# Antibody replacements against a Diversisporales protein kinase domain-containing protein

Target, a protein kinase domain-containing protein from Diversisporales: MSQEKGIFYCPAGHSYNNYSHLFHSRCNSCTNENFSREFGTWSSGNVEIDKAIQKSQKNHQEYYGNSLQWIPYNNFRDIKHIADGGYGSVCSAILKNGIKKDWDFNKQDWEYSYVGSKVALKEINDSRHDISKFLREVCYFYLDYKLF

Starting Fv, with heavy (HC) and light (LC) chains each numbered sequentially: VH: EVKLHQSGAELVNPGASVKISCKAPGYGFPMFRTEWVKQRPGHGLEWIGEIHAFFGITNYNEKFKDKATFTADTSSNTAYMQLSSLTSDDSAVYYCAKVSFGYWGQGTTVTVSS VL: DIELTQSPSSMYASLGERVTITCKASQDVNNELNWFQQKPGKSPKTLIYHASNLMDGVPSRFSGSGSGQDYSLIISSLEFEDMGIYYCLQDYKKPYTFGGGTKLELK

The predicted pose of the binder on its target:
Amino acid sequence: MSQEKGIFYCPAGHSYNNYSHLFHSRCNSCTNENFSREFGTWSSGNVEIDKAIQKSQKNHQEYYGNSLQWIPYNNFRDIKHIADGGYGSVCSAILKNGIKKDWDFNKQDWEYSYVGSKVALKEINDSRHDISKFLREVCYFYLDYKLF
Amino acid sequence: EVKLHQSGAELVNPGASVKISCKAPGYGFPMFRTEWVKQRPGHGLEWIGEIHAFFGITNYNEKFKDKATFTADTSSNTAYMQLSSLTSDDSAVYYCAKVSFGYWGQGTTVTVSS
Amino acid sequence: DIELTQSPSSMYASLGERVTITCKASQDVNNELNWFQQKPGKSPKTLIYHASNLMDGVPSRFSGSGSGQDYSLIISSLEFEDMGIYYCLQDYKKPYTFGGGTKLELK
Repeated sequence: MSQEKGIFYCPAGHSYNNYSHLFHSRCNSCTNENFSREFGTWSSGNVEIDKAIQKSQKNHQEYYGNSLQWIPYNNFRDIKHIADGGYGSVCSAILKNGIKKDWDFNKQDWEYSYVGSKVALKEINDSRHDISKFLREVCYFYLDYKLF
Repeated sequence: EVKLHQSGAELVNPGASVKISCKAPGYGFPMFRTEWVKQRPGHGLEWIGEIHAFFGITNYNEKFKDKATFTADTSSNTAYMQLSSLTSDDSAVYYCAKVSFGYWGQGTTVTVSS
Repeated sequence: DIELTQSPSSMYASLGERVTITCKASQDVNNELNWFQQKPGKSPKTLIYHASNLMDGVPSRFSGSGSGQDYSLIISSLEFEDMGIYYCLQDYKKPYTFGGGTKLELK
């Protein structure tokens, strides 16, 4: 029976002292690097929101694999109003393409979860801040894909 | 580094109610949702339900729907679970958890006198 | 409800031994399977999330594997501090459910 001792590498060159760190074609370093590599490919249109999302993704493992992600509006369908709350209205929607969980280093692509799942959305109202007037054509939502 | 603080142990009479608190040091995104879990001696863990403070949405395990009520106070970063109509079967250790189940409170022991 | 069946319910093992604990779900849980350790008188401590991802600060001798309905927690070389009860948890579909636990004792 062969031992799992020694140094093991993911295809991107990250090293580990146990092969179990590479199970499911995953590597935490690959995941974090690929989130970071993509920072320049998206924007919410608000620098402070973008920074908050990026900060959460830099700490993806600390969020139990549930860091914030920017989801383009066209990734939602069947948006339905549920209720009004203190900070805005709550809607439900279908999340068409899911959310990124881990980088699959064999496929060289993301593993997605919650494809086609019902999610909760809460519109963030734009009162009290000048930057919100620039963004009145864009609705900002906070979503939770485990709430339903 | 995240430490959830729960309220202290409760010794109560049958038929009474108790309210357990769970306070997080942080506010915002990762701390909005609170999971509640029951553990009885010699039994496993049971999910009671959850509250999401930002959305104001609760989900209850059907087994506990008439037993537990969740509330939250976002200004104090505190979630609450009230247990009503207590019986000896409700004697247990109750935990809160946050960031899904990544972080756990220290537990609150509830003892219902016979 | 999704039932999680852990095996074994208890076991004895020696220091340095490789330990494997299994969790079988009654239906596919899509890798939303987590592992917790609980020591006597203490709260649970999460070890593994999303089937195979280690929490920060968890020793590398712990690993998780499996997919679909069949999952395992592996301790590659048992240490004295690893004694306790291990639980699996699915957070794929509500109500969330826990395995019955596996008590790990020193031989």

All structures and binding changes described here were computational predictions, not experimental observations.

## HC F55G

As a result of HC F55G, predicted affinity fell sharply. In CDR-H2, Phe55 had packed against target Val90, Ala120, Leu121, Tyr142, Leu147 and their neighbors. The mutant could not be placed reliably, probably because glycine left this largely hydrophobic patch uncovered.

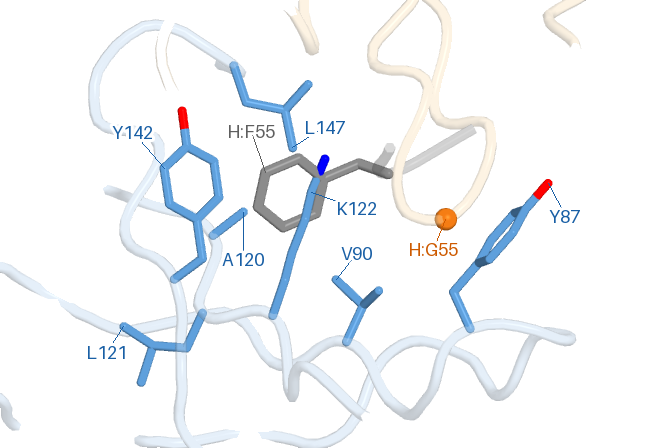
HC F55G near target Val90, Leu121, Tyr142 and Leu147, with the old side chain gray, the new orange and target residues blue. Dashes in these pictures mark polar contacts in a single prediction; a bond that most other predictions lack is treated as absent in the text.

## LC N53Q and K94H

With LC N53Q and K94H, the mutant was predicted to bind more loosely than the working design. LC Asn53 had hydrogen-bonded to target Arg26 and Asp102, and LC Lys94 to the backbone of target Lys146 and Leu147. No dependable pose emerged, and either replacement could have been responsible.

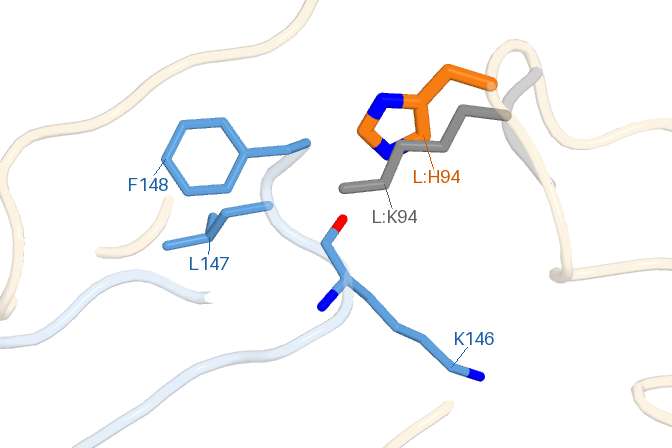
LC K94H beside target Lys146, Leu147 and Phe148.

## LC N31R, S52F and D91P

The model indicated that LC N31R, S52F and D91P together strengthened the interface. In CDR-L1, Arg31 reached target Asp102 and Glu111, forming salt bridges that asparagine could not, despite nearby positive charges. In CDR-L2, Phe52 packed against target His24 and Arg26, where serine had made hydrogen bonds. In CDR-L3, Pro91 traded a salt bridge with target Lys146 for a backbone hydrogen bond. Their separate contributions were unresolved, and all three entered the working design.

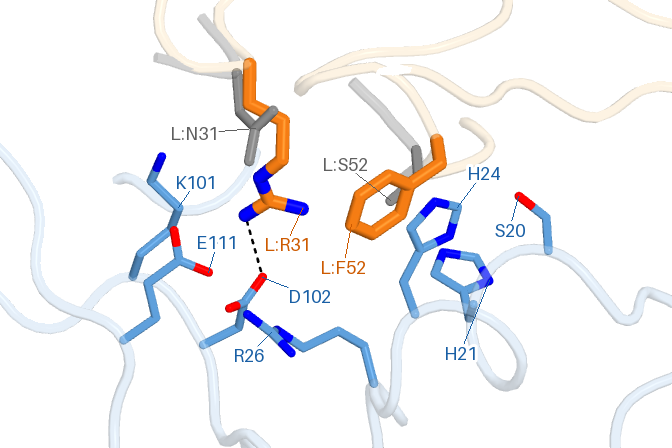
LC S52F and N31R among target His24, Arg26, Asp102 and Glu111.

## LC P91H

With LC P91H, the complex was expected to be about as stable as before. Histidine kept the backbone bond to target Lys146 and added another hydrogen bond, but HC Ser100 lost its own bond to that lysine. These changes may have canceled, and proline stayed.

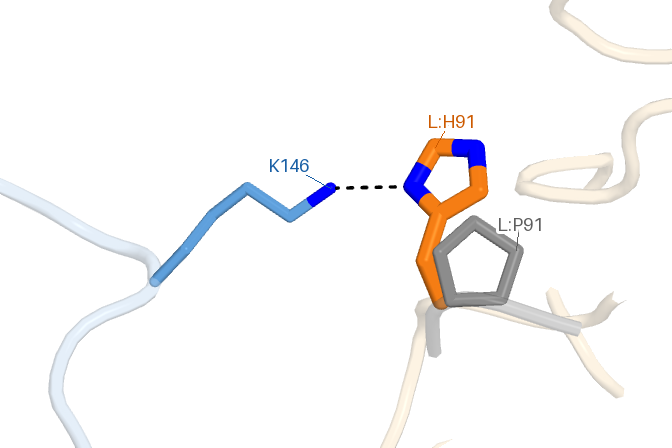
LC P91H beside target Lys146.

## HC V99T

HC V99T had essentially no predicted effect on binding. Valine in CDR-H3 had packed against target Tyr64, which the similarly sized but more polar threonine only grazed. That packing apparently mattered little here, and valine was retained.

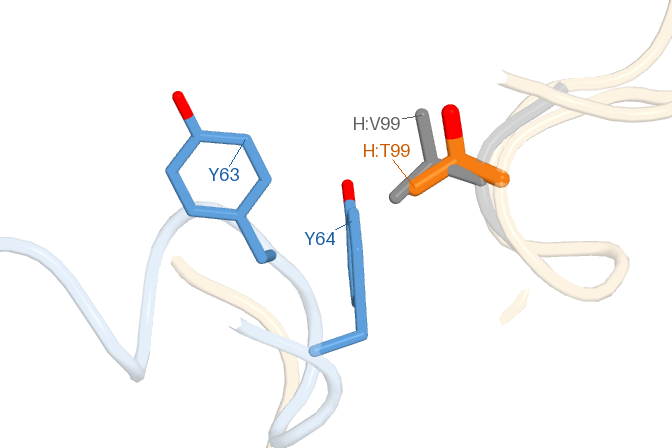
HC V99T near target Tyr63 and Tyr64.

## LC F52D

LC F52D caused a large drop in predicted affinity, leaving no trustworthy pose. Phenylalanine had rested against target His24 and Arg26. Although aspartate might seem a natural partner for arginine, the result suggested that this site valued a broad packing surface over a negative charge.

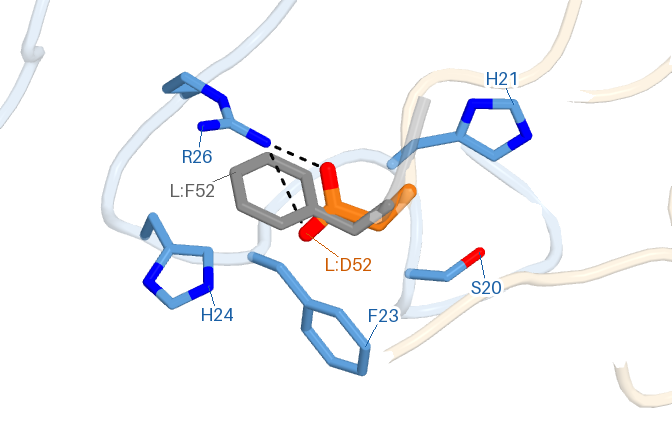
LC F52D near target His21, His24 and Arg26.

## LC N53T

The LC N53T mutant was predicted to be a tighter binder and became the working design. Asparagine in CDR-L2 had by then been hydrogen-bonding to target His21, whereas threonine only brushed target Asn28 and Asp102. The pose shifted, and LC Glu32 gained a hydrogen bond to target Ser113 while several HC contacts disappeared. The contacts did not clearly explain the gain.

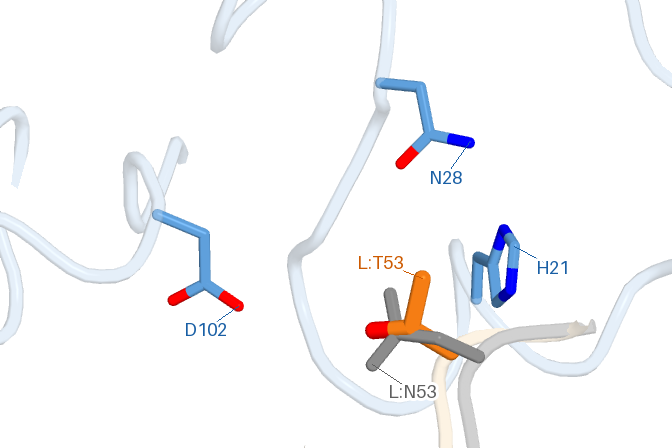
LC N53T among target His21, Asn28 and Asp102.

## HC P30F and LC F52S

According to the model, HC P30F with LC F52S greatly weakened the interface. HC Phe30 reached target Val138, where proline had made no lasting contact. LC Ser52 hydrogen-bonded to target His24 but gave up the ring's packing. The binder moved, and LC Arg31 lost its salt bridge to target Asp102. Neither replacement could be blamed alone.

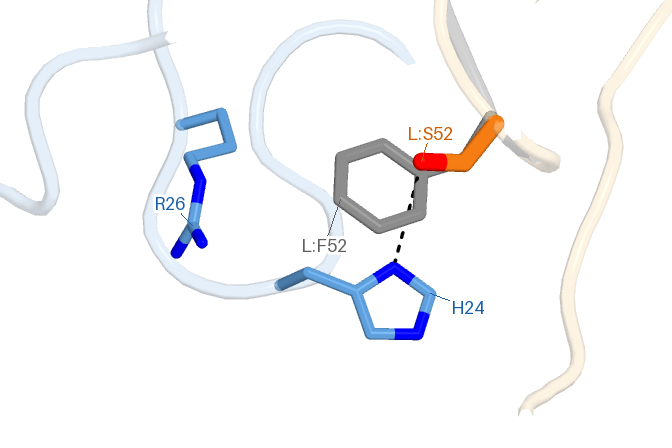
LC F52S beside target His24 and Arg26.

## HC R33E

Once the binder acquired HC R33E, the complex was predicted to be more stable. Arginine in CDR-H1 had already lost its original salt bridge to target Asp144 and scarcely reached target Tyr142. In a shifted pose, glutamate hydrogen-bonded to that tyrosine, whose hydroxyl is a good donor for a carboxylate. This plausibly explained the gain, and Glu33 was carried forward.

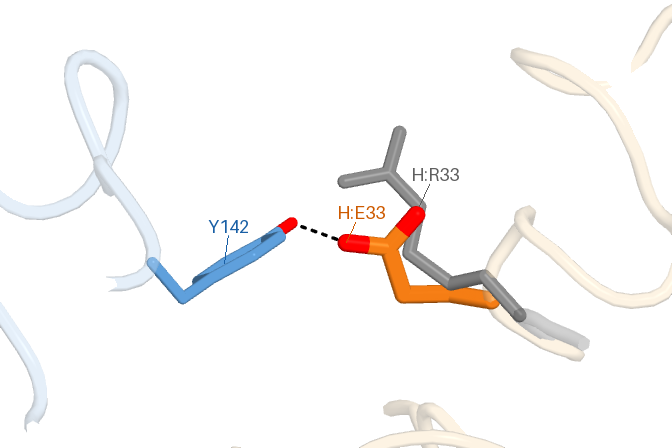
HC R33E beside target Tyr142, with the old binder laid onto the new pose.

## LC R31N and F52S

Restoring two starting residues through LC R31N and F52S was computed to be unfavorable. LC Asn31 lost the salt bridges to target Asp102 and Glu111. LC Ser52 touched target Phe23 and hydrogen-bonded to Arg26, but the aromatic packing was gone. The pair therefore seemed useful even with LC Pro91 unchanged, and it stayed in the working design.

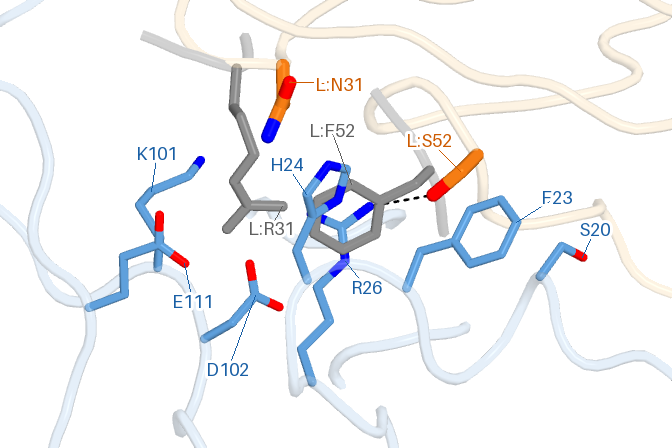
LC F52S and R31N among target Phe23, Arg26, Asp102 and Glu111.

## LC P91H with LC Thr53 and HC Glu33

In this background, LC P91H lowered predicted affinity. Histidine lost the backbone bond to target Lys146 as the pose shifted, and HC Gly102 and LC Thr46 lost contact with target Tyr64. Since the same replacement had been neutral earlier, tolerance for histidine apparently depended on how the binder sat.

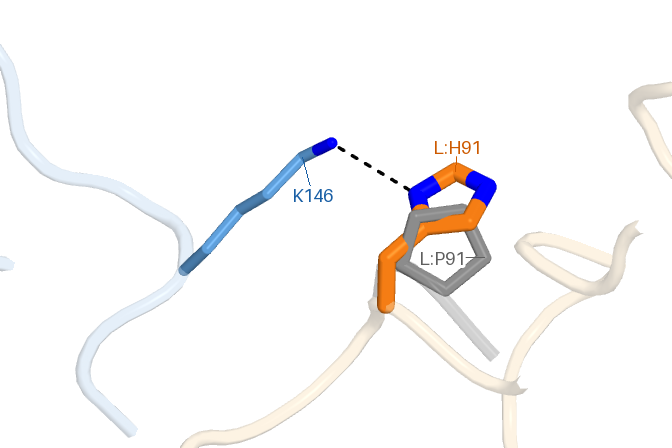
LC P91H near target Lys146.

## LC E32Y

LC E32Y was expected to make binding far looser. Tyrosine in CDR-L1 kept the hydrogen bond to target Ser113 and packed against Lys101 and Tyr114, but gave up glutamate's salt bridge to Lys101. The pose changed, and the HC lost hydrogen bonds to target Tyr142 and Lys122. The uncompensated loss of charge pairing and the displacement may both have contributed.

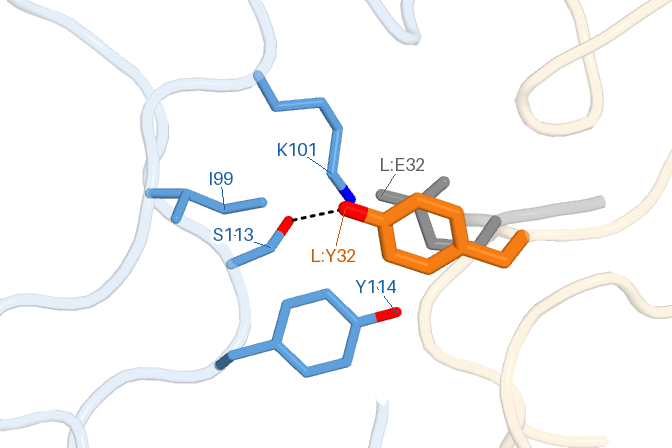
LC E32Y among target Lys101, Ser113 and Tyr114.

## HC F32H, HC E33R and LC F52S

In the model, HC F32H, HC E33R and LC F52S severely weakened the interface. They replaced, respectively, a ring packed on target Tyr63, the hydrogen-bond partner of target Tyr142, and the ring against target His24 and Arg26. The mutant's pose was too uncertain to interpret, and the damage could not be apportioned.

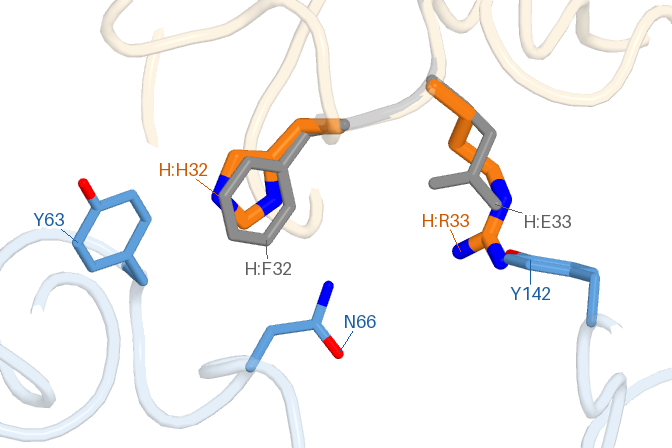
HC E33R and F32H near target Tyr63, Asn66 and Tyr142, with the mutant laid onto the earlier design's pose.

## LC N30D and L54D

Given LC N30D and L54D, the complex was expected to be more stable, and both joined the working design. The positions kept their backbone hydrogen bonds to target Lys101 and His21, respectively. LC Asp54 added packing against His21, while LC Asp30 lay near the like-charged target Glu111. Added negative charge near target Lys101 and His21 may have helped, but the contacts offered little explanation.

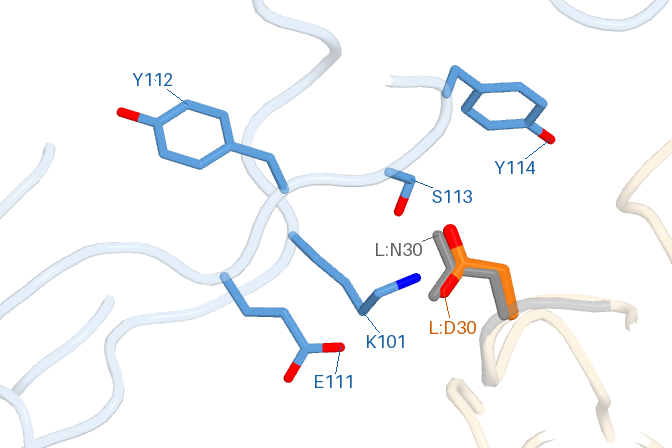
LC N30D near target Lys101, Glu111 and Ser113.

## HC G56T and LC E32W

HC G56T with LC E32W had little net effect on predicted binding, and neither was kept. HC position 56 remained peripheral, skimming target Tyr87. Like tyrosine, LC Trp32 lost the salt bridge to target Lys101 while packing against Lys101, Ser113 and Tyr114, and it also reached Lys146. Here, however, LC Asp30 took over the salt bridge, which may explain why this ring was tolerated.

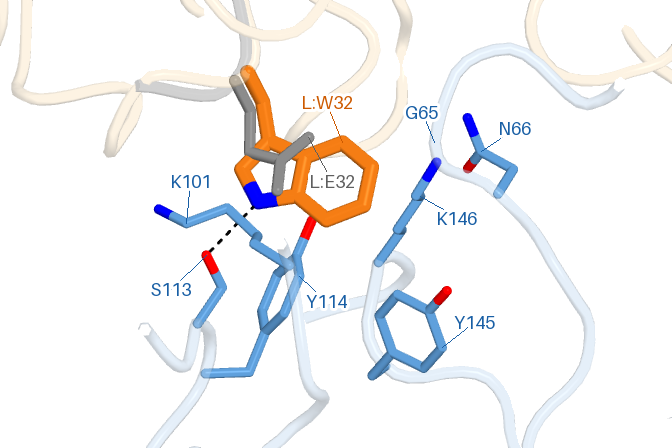
LC E32W among target Lys101, Ser113, Tyr114 and Lys146.

## HC F54V and LC D30E

After HC F54V and LC D30E, predicted affinity held roughly steady. HC Val54 lost phenylalanine's packing on target Ile131 and its backbone bond to His129. The longer LC Glu30 reached target Ser113 and the backbone of Tyr114. These effects may have offset each other or simply been small, and the working design was unchanged.

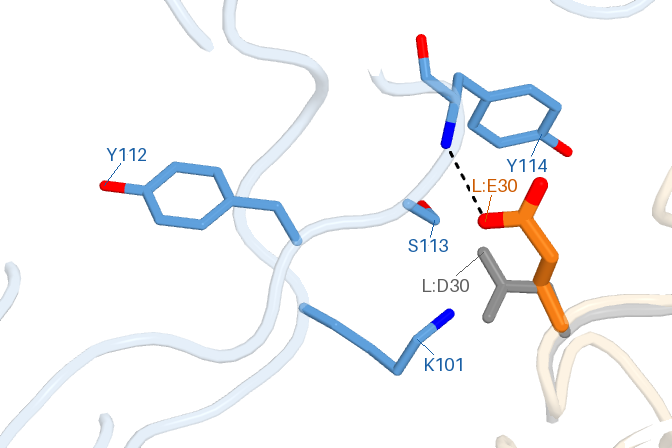
LC D30E near target Lys101, Ser113 and Tyr114.

## The final design

The best design carried HC R33E and LC N30D, N31R, S52F, N53T, L54D and D91P. It had a confidently modeled interface and was predicted to bind far better than the starting Fv.

Final sequences: VH: EVKLHQSGAELVNPGASVKISCKAPGYGFPMFETEWVKQRPGHGLEWIGEIHAFFGITNYNEKFKDKATFTADTSSNTAYMQLSSLTSDDSAVYYCAKVSFGYWGQGTTVTVSS VL: DIELTQSPSSMYASLGERVTITCKASQDVDRELNWFQQKPGKSPKTLIYHAFTDMDGVPSRFSGSGSGQDYSLIISSLEFEDMGIYYCLQPYKKPYTFGGGTKLELK

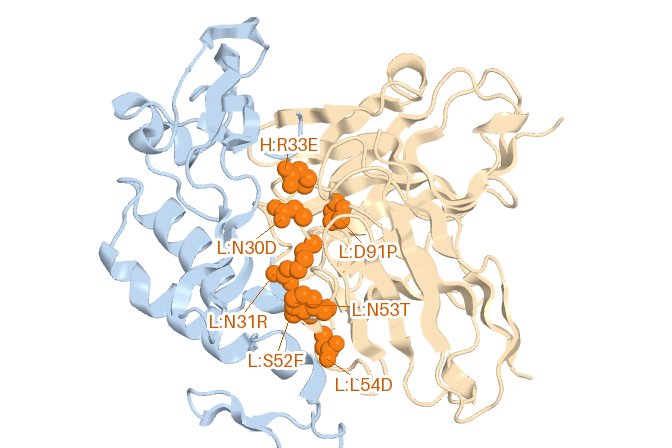
The final complex, with the target pale blue, the binder pale orange and side chains that differ from the start as orange spheres.

## What the target wants from a binder

The predictions favored aromatic rings at HC 55, finally against target Ile124 and Tyr142, and at LC 52, against target His24 and Arg26. HC Phe29, HC Phe32, HC Tyr103 and LC Tyr49 supplied further packing around target Tyr63 and Tyr64, though none was tested alone.

Among polar positions, the predictions favored glutamate at HC 33 for target Tyr142 and an acid at LC 32 or 30 for target Lys101. Arginine at LC 31, facing target Asp102 and Glu111, was supported only in combination, as was aspartate at LC 54. Threonine suited LC 53, and proline was safer than histidine at LC 91. LC Lys93 and Lys94 held the target's C-terminal end in the final model.

The clearest choices to avoid were glycine at HC 55, aspartate at LC 52, and tyrosine at LC 32 with no neighboring acid. Every mutant that restored serine at LC 52 also had weaker predicted binding, although each carried other replacements.